The site addressed here, on a VapC family toxin of a type II toxin-antitoxin system from Streptomycetaceae, posed a problem of mixed chemistry. Its largely helical surface placed nonpolar side chains among arginines, glutamines and an asparagine, so a binder had to cover hydrophobic groups while leaving their polar neighbours access to water or to a partner. All structures and outcomes described here were computed, and none was tested experimentally.

Target sequence: MSLYYMDTCALLKFVQQEAETQALRSWRAGLGVDGRLVTSQLAGVEISRTFRRAGVDRQRVPFLVGNTLTGTDQIILSDDVLARAAGFEVQRLGTLDAIHLATAAPLHRELDGFVTYDKELTDALTALGLPHLAPA

Starting sequence of the 84-residue minibinder: KIRMMIDLDEFTGNIILGVMDEDGKFYKFPVDDEDIDLSELSPDLQKAARKFVKIYREKYPDKPYLLAEVDIDEDGNPTITILQ

Folding the sequences together gives this model.
């Protein structure tokens, strides 16, 4: 069984960006039924706001969020995650990325990869010794 | 309220049925063939979903997406209201 953490930008590539979308979808299909995807509860908020800022009809947005998140389990945005995110000393790491990293960090022994296309987050993952990839 | 949406997955060309239950839980079903596996849904929701897919195919097949509200009565009979 494999376990992958998805940041929000990676999740959105399943439904928005053609160039990486095909590679990402092929990668996901290659995991089969034994692959598990997880993300933060924060991702639902980020995805919803992305669609709303793009002008998507408000009644449609919850369905697009659901479509984007289907097949990915959401880890609760707990007090422990928030405290860990607040404590990261990676100065160039933004708050939302810190929350994703804090959500994934306790999984380091089980995690086969953290999927992200963000340079600052990739640098932080490397520094923490967390496996990461960007299917393309 | 229970809501449903049919949308085109532009990368596969397949139709996707989305169901949002009263608790806000989302279910996604690929609609490749006439025989959709709806086993995750309650029997009443399965009946409503099949009716909604039929309405889409018969009356709105050229629409890129279709949104509906679903009311299920005490006998389990669905009423589908198309949202425009």
């Amino acid at each position: 069984m494999s376990l992958y953490y998805m940041d929000t930008c990676a999740l959105l590539k399943f439904v928005q960006q053609e160039a990486e979308t095909q590679a990402l979808r092929s990668w996901r299909a290659g995991l089969g039924v034994d692959g598990r995807l997880v993300t933060s509860q924060l991702a639902g908020v980020e995805i919803s706001r992305t669609f709303r800022r793009a002008g998507v009809d408000r009644q449609r947005v919850p369905f697009l969020v659901g479509n984007t998140l289907t097949g990915t389990d959401q880890i609760i945005l707990s007090d422990d995650v928030l405290a860990r995110a607040a404590g990261f000393e990676v100065q160039r790491l933004g708050t939302l990325d810190a929350i994703h990293l804090a959500t994934a960090a306790p999984l380091h022994r089980e995690l086969d990869g953290f999927v992200t296309y963000d340079k600052e987050l990739t640098d932080a993952l490397t520094a923490l010794g967390l496996p990461h990839l960007a299917p393309a | 309220k229970i809501r449903m949406m049919i949308d085109l997955d532009e990368f596969t060309g397949n139709i996707i049925l989305g169901v949002m239950d009263e608790d806000g839980k989302f279910y996604k079903f690929p609609v490749d063939d006439e025989d959709i596996d709806l086993s995750e849904l309650s029997p009443d929701l399965q009946k409503a979903a099949r009716k909604f897919v039929k309405i889409y195919r018969e009356k709105y097949p050229d629409k890129p997406y279709l949104l509906a509200e679903v009311d299920i009565d005490e006998d389990g009979n669905p009423t589908i209201t198309i949202l425009q």

In the starting model, the binder met the target mainly through its strands. Binder residues R3, M5, M20, F26 and L67 surrounded target F63, while binder D7 formed a salt bridge with target R60 and binder K28 hydrogen-bonded to target N67. Binder D9 and F11 reached a second patch around target R25. Each variant was built on, and compared with, the best design available at the time, called the baseline.

The first variant combined M5->Y, F11->G and F26->W. Binder M5 had rested against target R60 and F63, the loop residue F11 against target T21 and R25, and F26 against target F63, G66 and N67. For binding to the target, the combination was predicted to be strongly detrimental. The binder could not be placed reliably, so no new contacts were assigned. Crowding near target F63 and loss of the loop side chain were both possible causes.

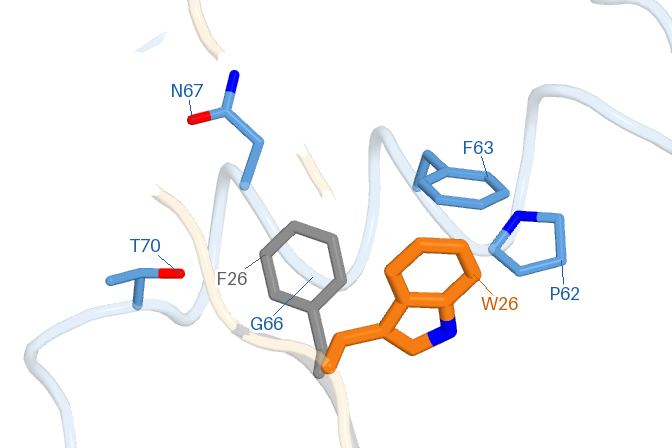
Binder F26->W near target F63, G66 and N67, with the variant overlaid on the baseline pose and the old side chain in gray, the new one in orange and target residues in blue. These views use one predicted model apiece and draw its polar contacts as dashes; the text goes by what most predictions agree on, which may be fewer bonds.

The second variant carried D7->Q, M20->V and K28->L. Binder D7 had paired with target R60, M20 had covered target P62 and F63, and K28 had hydrogen-bonded to target N67 while lying against T70. The variant was dropped, as it was predicted to bind far worse. Its position on the target was uncertain. Glutamine lacks the charge for a salt bridge and a leucine side chain cannot donate a hydrogen bond, so lost polar pairing may have contributed, as may the shorter valine.

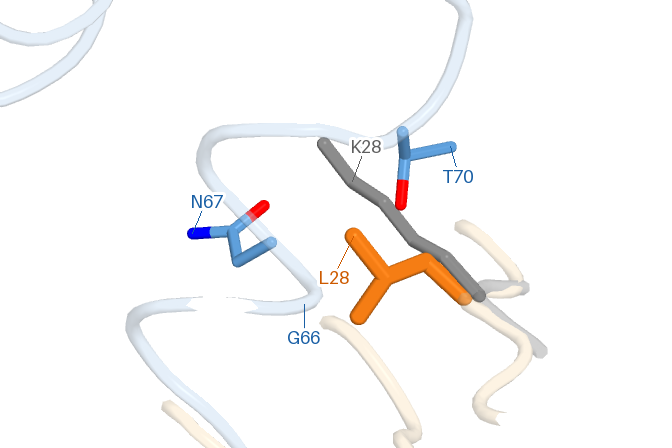
Binder K28->L near target G66, N67 and T70, with the variant overlaid on the baseline pose.

The changes M5->L and K28->H replaced the binder methionine beside target R60 and F63 and the lysine beside target N67 and T70. Their predicted effect was weaker binding. Binder L5 kept the same neighbours as the methionine, and H28 kept those of the lysine, including the hydrogen bond. The contacts therefore did not explain the loss.

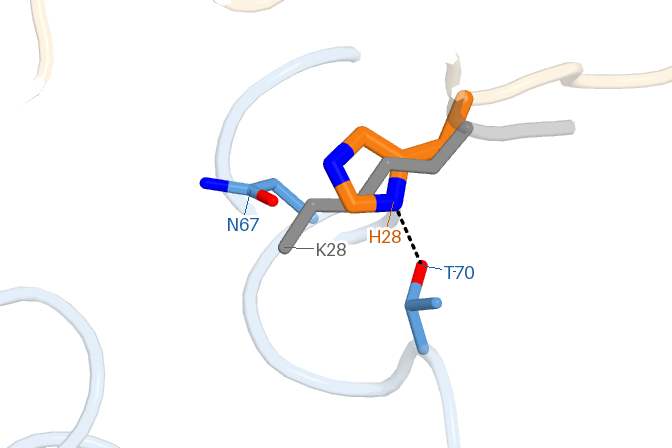
Binder K28->H beside target N67 and T70.

On the binder's second strand, G18->I and V19->Y enlarged adjacent residues that had only grazed target F63. The binder bearing them was expected to engage the target far less tightly than the baseline did. No dependable bound arrangement emerged. The added bulk may have obstructed the target's approach or disturbed the binder's own fold.

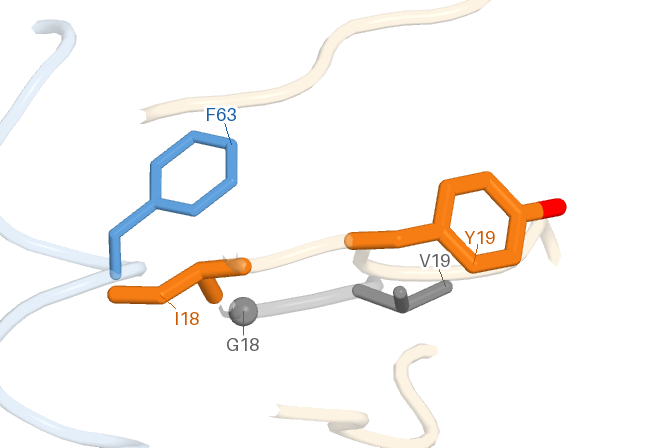
Binder G18->I and V19->Y, shown with target F63.

Another variant paired M5->F, at the binder's contact with target R60 and F63, with E10->Y, at a loop position that had no consistent partner. With these changes, predicted affinity fell sharply, and the complex was too uncertain for its contacts to be read. Both variants with an aromatic residue at binder position 5 had now fared badly, which suggested limited room there, although neither tested that change alone.

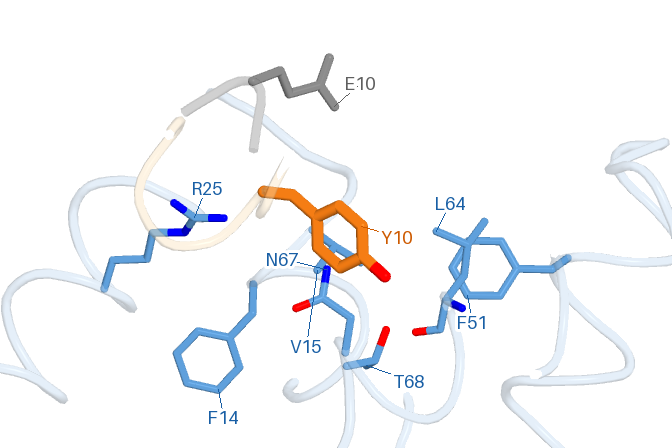
Binder E10->Y near target F14, V15, R25 and N67, with the variant overlaid on the baseline pose.

The changes F11->W, V19->I and M20->N were then applied together. Binder F11 had lain against target T21 and R25, V19 had skimmed target F63, and M20 had covered target P62 and F63. For predicted binding, this set was detrimental. Binder W11 moved onto target F14 and V15 and hydrogen-bonded to the backbone of N67, while the backbone of binder E10 bonded to target R25. However, binder N20 scarcely reached target P62 and F63, and I19 had no lasting contact. The salt bridge from binder D9 to target R25 also disappeared, as did the packing of binder K28 against target N67. These losses, including the thinner cover over a nonpolar patch, plausibly outweighed the gains.

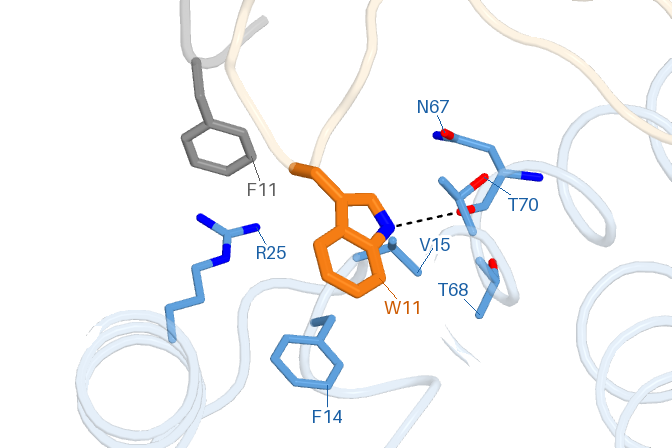
Binder F11->W near target F14, V15, R25 and N67, with the previous binder overlaid on the new pose.

The single change M20->I altered the binder side chain lying over target P62 and F63. This variant was predicted to bind better and was kept as the new baseline. Binder I20 touched the same target residues, and the improvement came despite loss of the salt bridge between binder D9 and target R25. Isoleucine is less flexible than methionine and well suited to strands, so it may have offered a better preorganized nonpolar surface.

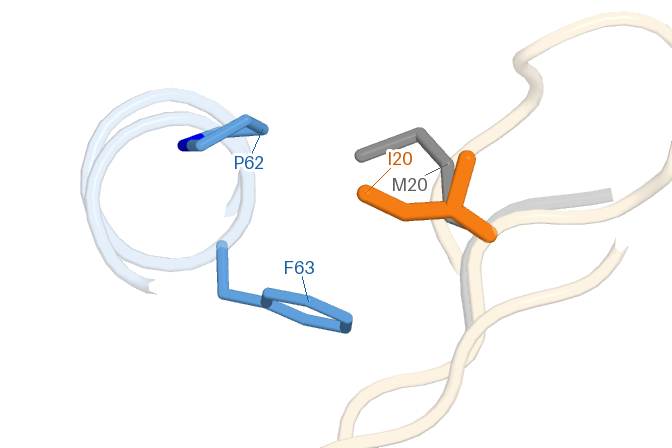
Binder M20->I beside target P62 and F63.

On that baseline, D7->W replaced the binder's charged partner for target R60, and I20->F replaced the isoleucine over target P62 and F63. The computed effect was much weaker binding, with no trustworthy placement of the binder. Tryptophan could not preserve the salt bridge and phenylalanine may have been too large for its position, but the two effects could not be separated.

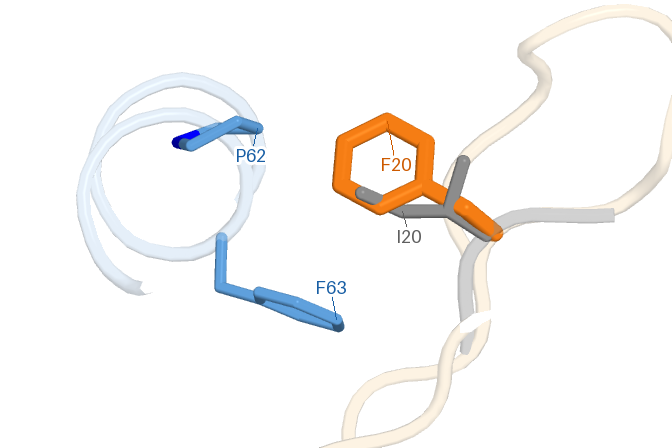
Binder I20->F near target P62 and F63, with the variant overlaid on the baseline pose.

The next variant combined F11->V and F26->Y. In the current baseline, binder F11 lay against target Q17, and F26 spanned target F63, G66 and N67. The binder bearing both changes was predicted to engage the target more tightly, and it became the baseline. Binder V11 settled against target V15, while Y26 retained the contacts of the phenylalanine. A compact nonpolar residue may have suited the loop, and tyrosine kept a flat ring while adding a hydroxyl compatible with partly polar surroundings. Either change could have supplied the gain.

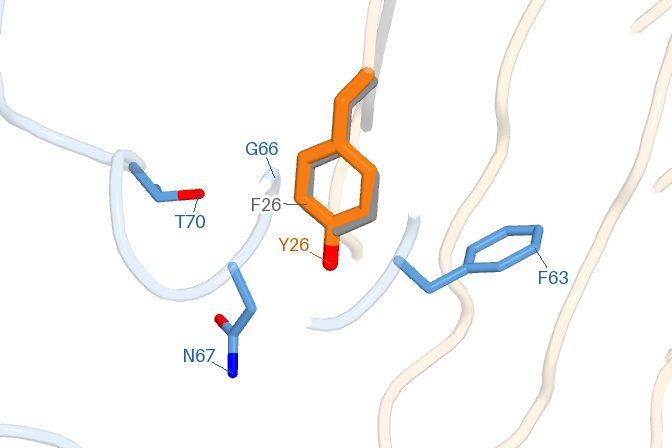
Binder F26->Y beside target F63, G66, N67 and T70.

The change R3->H replaced an arginine on the binder's first strand that leaned on target F63. With this modification, predicted affinity fell. Binder H3 still touched target F63, and binder V11 gained contact with target F14, so no lost partner accounted for the result. The long aliphatic stem of arginine may have fitted the phenyl ring better than the shorter histidine did.

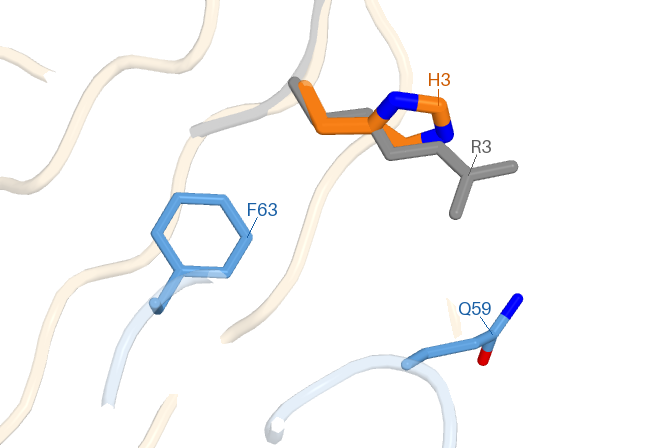
Binder R3->H beside target Q59 and F63.

On the binder's third strand, Y26->P replaced the ring over target F63, G66 and N67, and K28->G replaced the hydrogen-bond donor to target N67. For binding, the pair was predicted to be highly detrimental. The bound geometry was unresolved. Besides removing interface side chains, proline and glycine both tend to destabilize strands, so the supporting backbone may also have suffered.

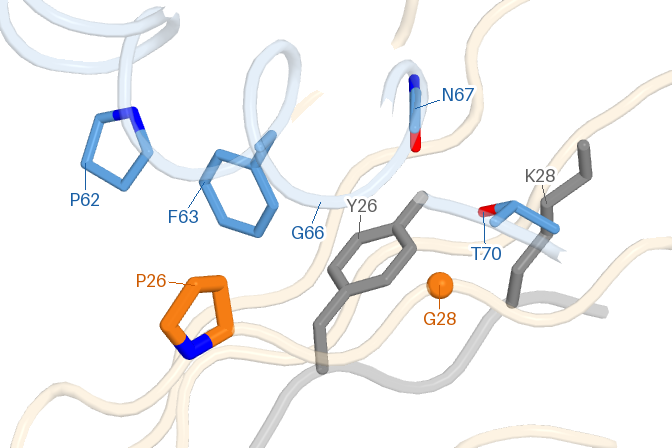
Binder Y26->P and K28->G, shown with target F63, G66, N67 and T70.

A further variant joined K28->H to L67->S. Binder K28 had hydrogen-bonded to target N67, and binder L67, on the fourth strand, had rested against target Q59 and F63. The variant was discarded because its modelled binding was far worse. Binder H28 touched target T70 but made no bond to N67, while binder S67 hydrogen-bonded to target Q59 and no longer reached F63. The new polar contact apparently did not compensate for the lost hydrogen bond and nonpolar packing.

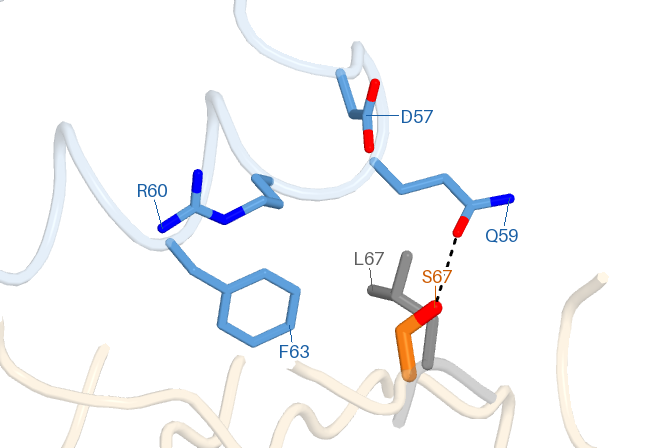
Binder L67->S beside target D57, Q59, R60 and F63.

The change V11->I lengthened the binder loop residue that touched target V15. Its predicted effect was binding neither appreciably stronger nor weaker, and the baseline kept valine. Binder I11 also rested on target V15, suggesting that the extra carbon found little additional surface to cover.

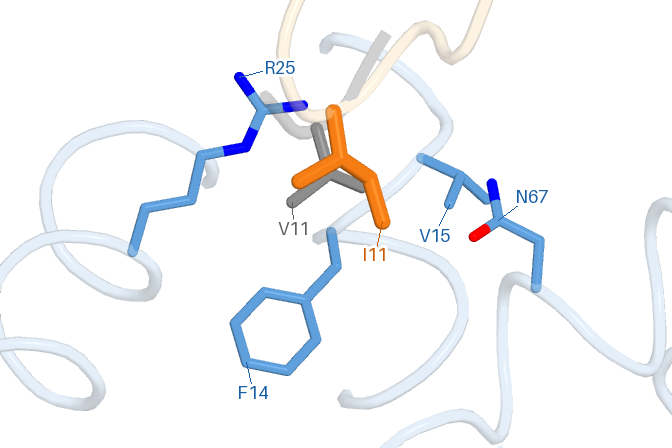
Binder V11->I beside target F14, V15, R25 and N67.

The changes I15->L and Y26->I affected a binder strand residue with no regular target contact and the tyrosine over target F63, G66 and N67. The resulting binder was expected to engage the target much less tightly than the baseline did. It could not be positioned with confidence. Loss of the broad aromatic face at binder position 26 was a plausible cause, although an effect of L15 on the fold was not excluded.

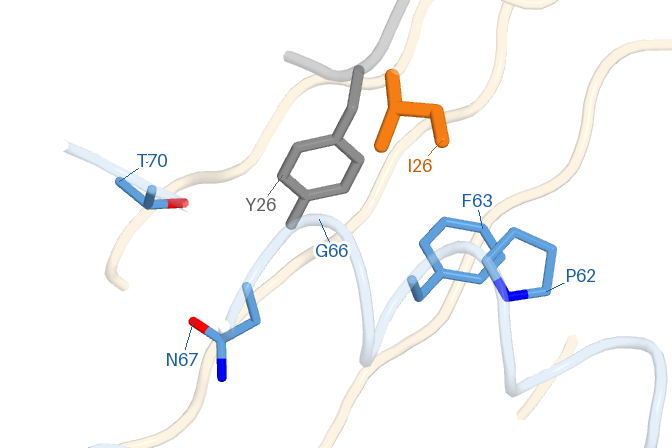
Binder Y26->I near target F63, G66 and N67, with the variant overlaid on the baseline pose.

Another variant carried D23->N, K28->R and Y56->K. Of these binder residues, only K28 had a persistent contact, its hydrogen bond to target N67; D23 lay in a loop and Y56 in the first helix. With these changes, predicted affinity rose, and all three entered the baseline. Binder R28 kept the hydrogen bond and added packing against target T70, whereas N23 and K56 had no steady partners. The reach and multiple donors of arginine offered one explanation. However, the other changes made the binder's net charge more positive and could have helped indirectly.

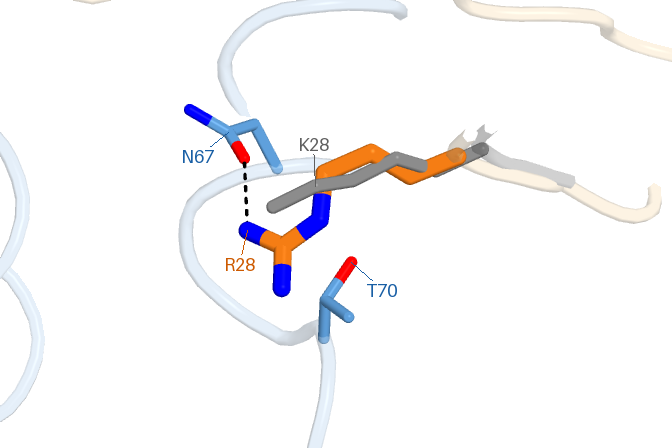
Binder K28->R beside target N67 and T70.

The change R3->H was then combined with K25->R. Binder R3 still leaned on target F63, while binder K25 had no sustained contact. For predicted binding, the pair was detrimental. Binder H3 remained against target F63, and the arginine at binder position 25 found no stable partner. The contacts again left the loss unexplained, but it agreed with the result for R3->H alone.

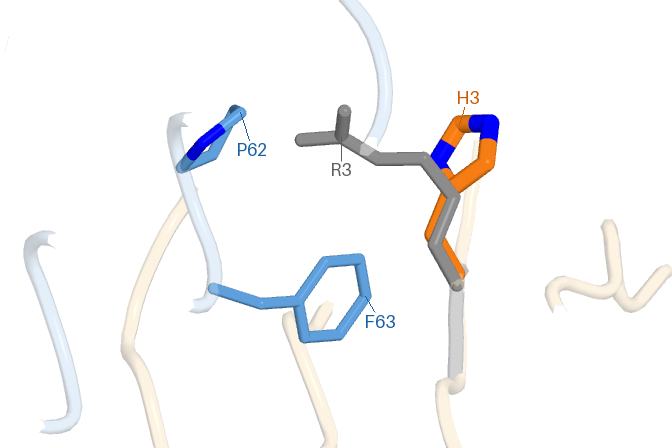
Binder R3->H beside target P62 and F63.

The changes R3->V, V11->I and Y26->Q were also made together. Binder R3 lay against target F63, V11 now sat among target V15, Q16, T21 and R25, and Y26 spanned target F63, G66 and N67. This variant was predicted to bind far worse and was dropped. No reliable complex was obtained. Because V11->I had been about neutral on an earlier baseline, the changes flanking target F63 were the likelier causes.

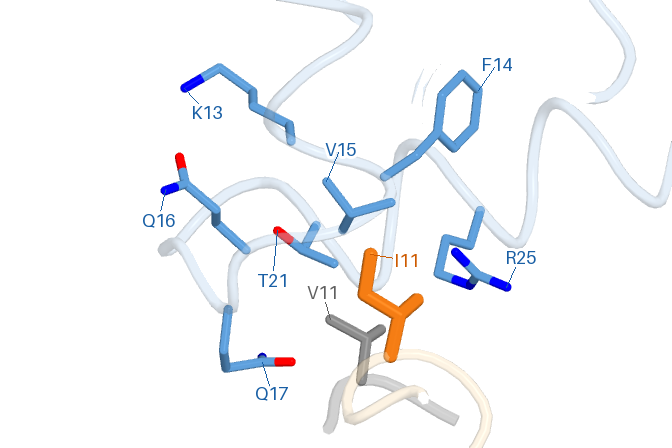
Binder V11->I near target V15, Q16, T21 and R25, with the variant overlaid on the baseline pose.

The best design overall carried F11->V, M20->I, D23->N, F26->Y, K28->R and Y56->K. It was predicted to bind far better than the starting design, and its interface was modelled with confidence.

Final sequence: KIRMMIDLDEVTGNIILGVIDENGKYYRFPVDDEDIDLSELSPDLQKAARKFVKIKREKYPDKPYLLAEVDIDEDGNPTITILQ

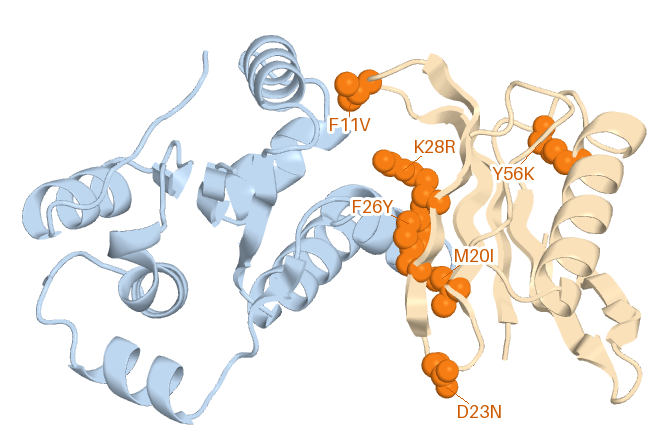
The whole final complex, with the target in pale blue, the binder in pale orange and the side chains that differ from the start as orange spheres.

Taken together, the predictions favored a binder that enclosed target F63 with side chains of well-matched shape: a long arginine at position 3, methionine at 5, isoleucine at 20, an aromatic ring such as tyrosine at 26, and leucine at 67. Only the preferences at positions 3 and 20 were supported by single changes. Around this centre, the favored design kept binder D7 paired with target R60, with binder Y65 alongside, and offered target N67 a long hydrogen-bond donor from position 28. At binder position 11, valine and isoleucine served about equally against target V15, and the salt bridge to target R25 was dispensable.

The predictions disfavored histidine at binder position 3. They also disfavored combinations that placed aromatic bulk at positions 5 or 20, enlarged positions 18 and 19, removed the charge at 7 or the ring at 26, shortened the side chain at 28, put small polar residues at 20 or 67, or introduced proline and glycine into the third strand.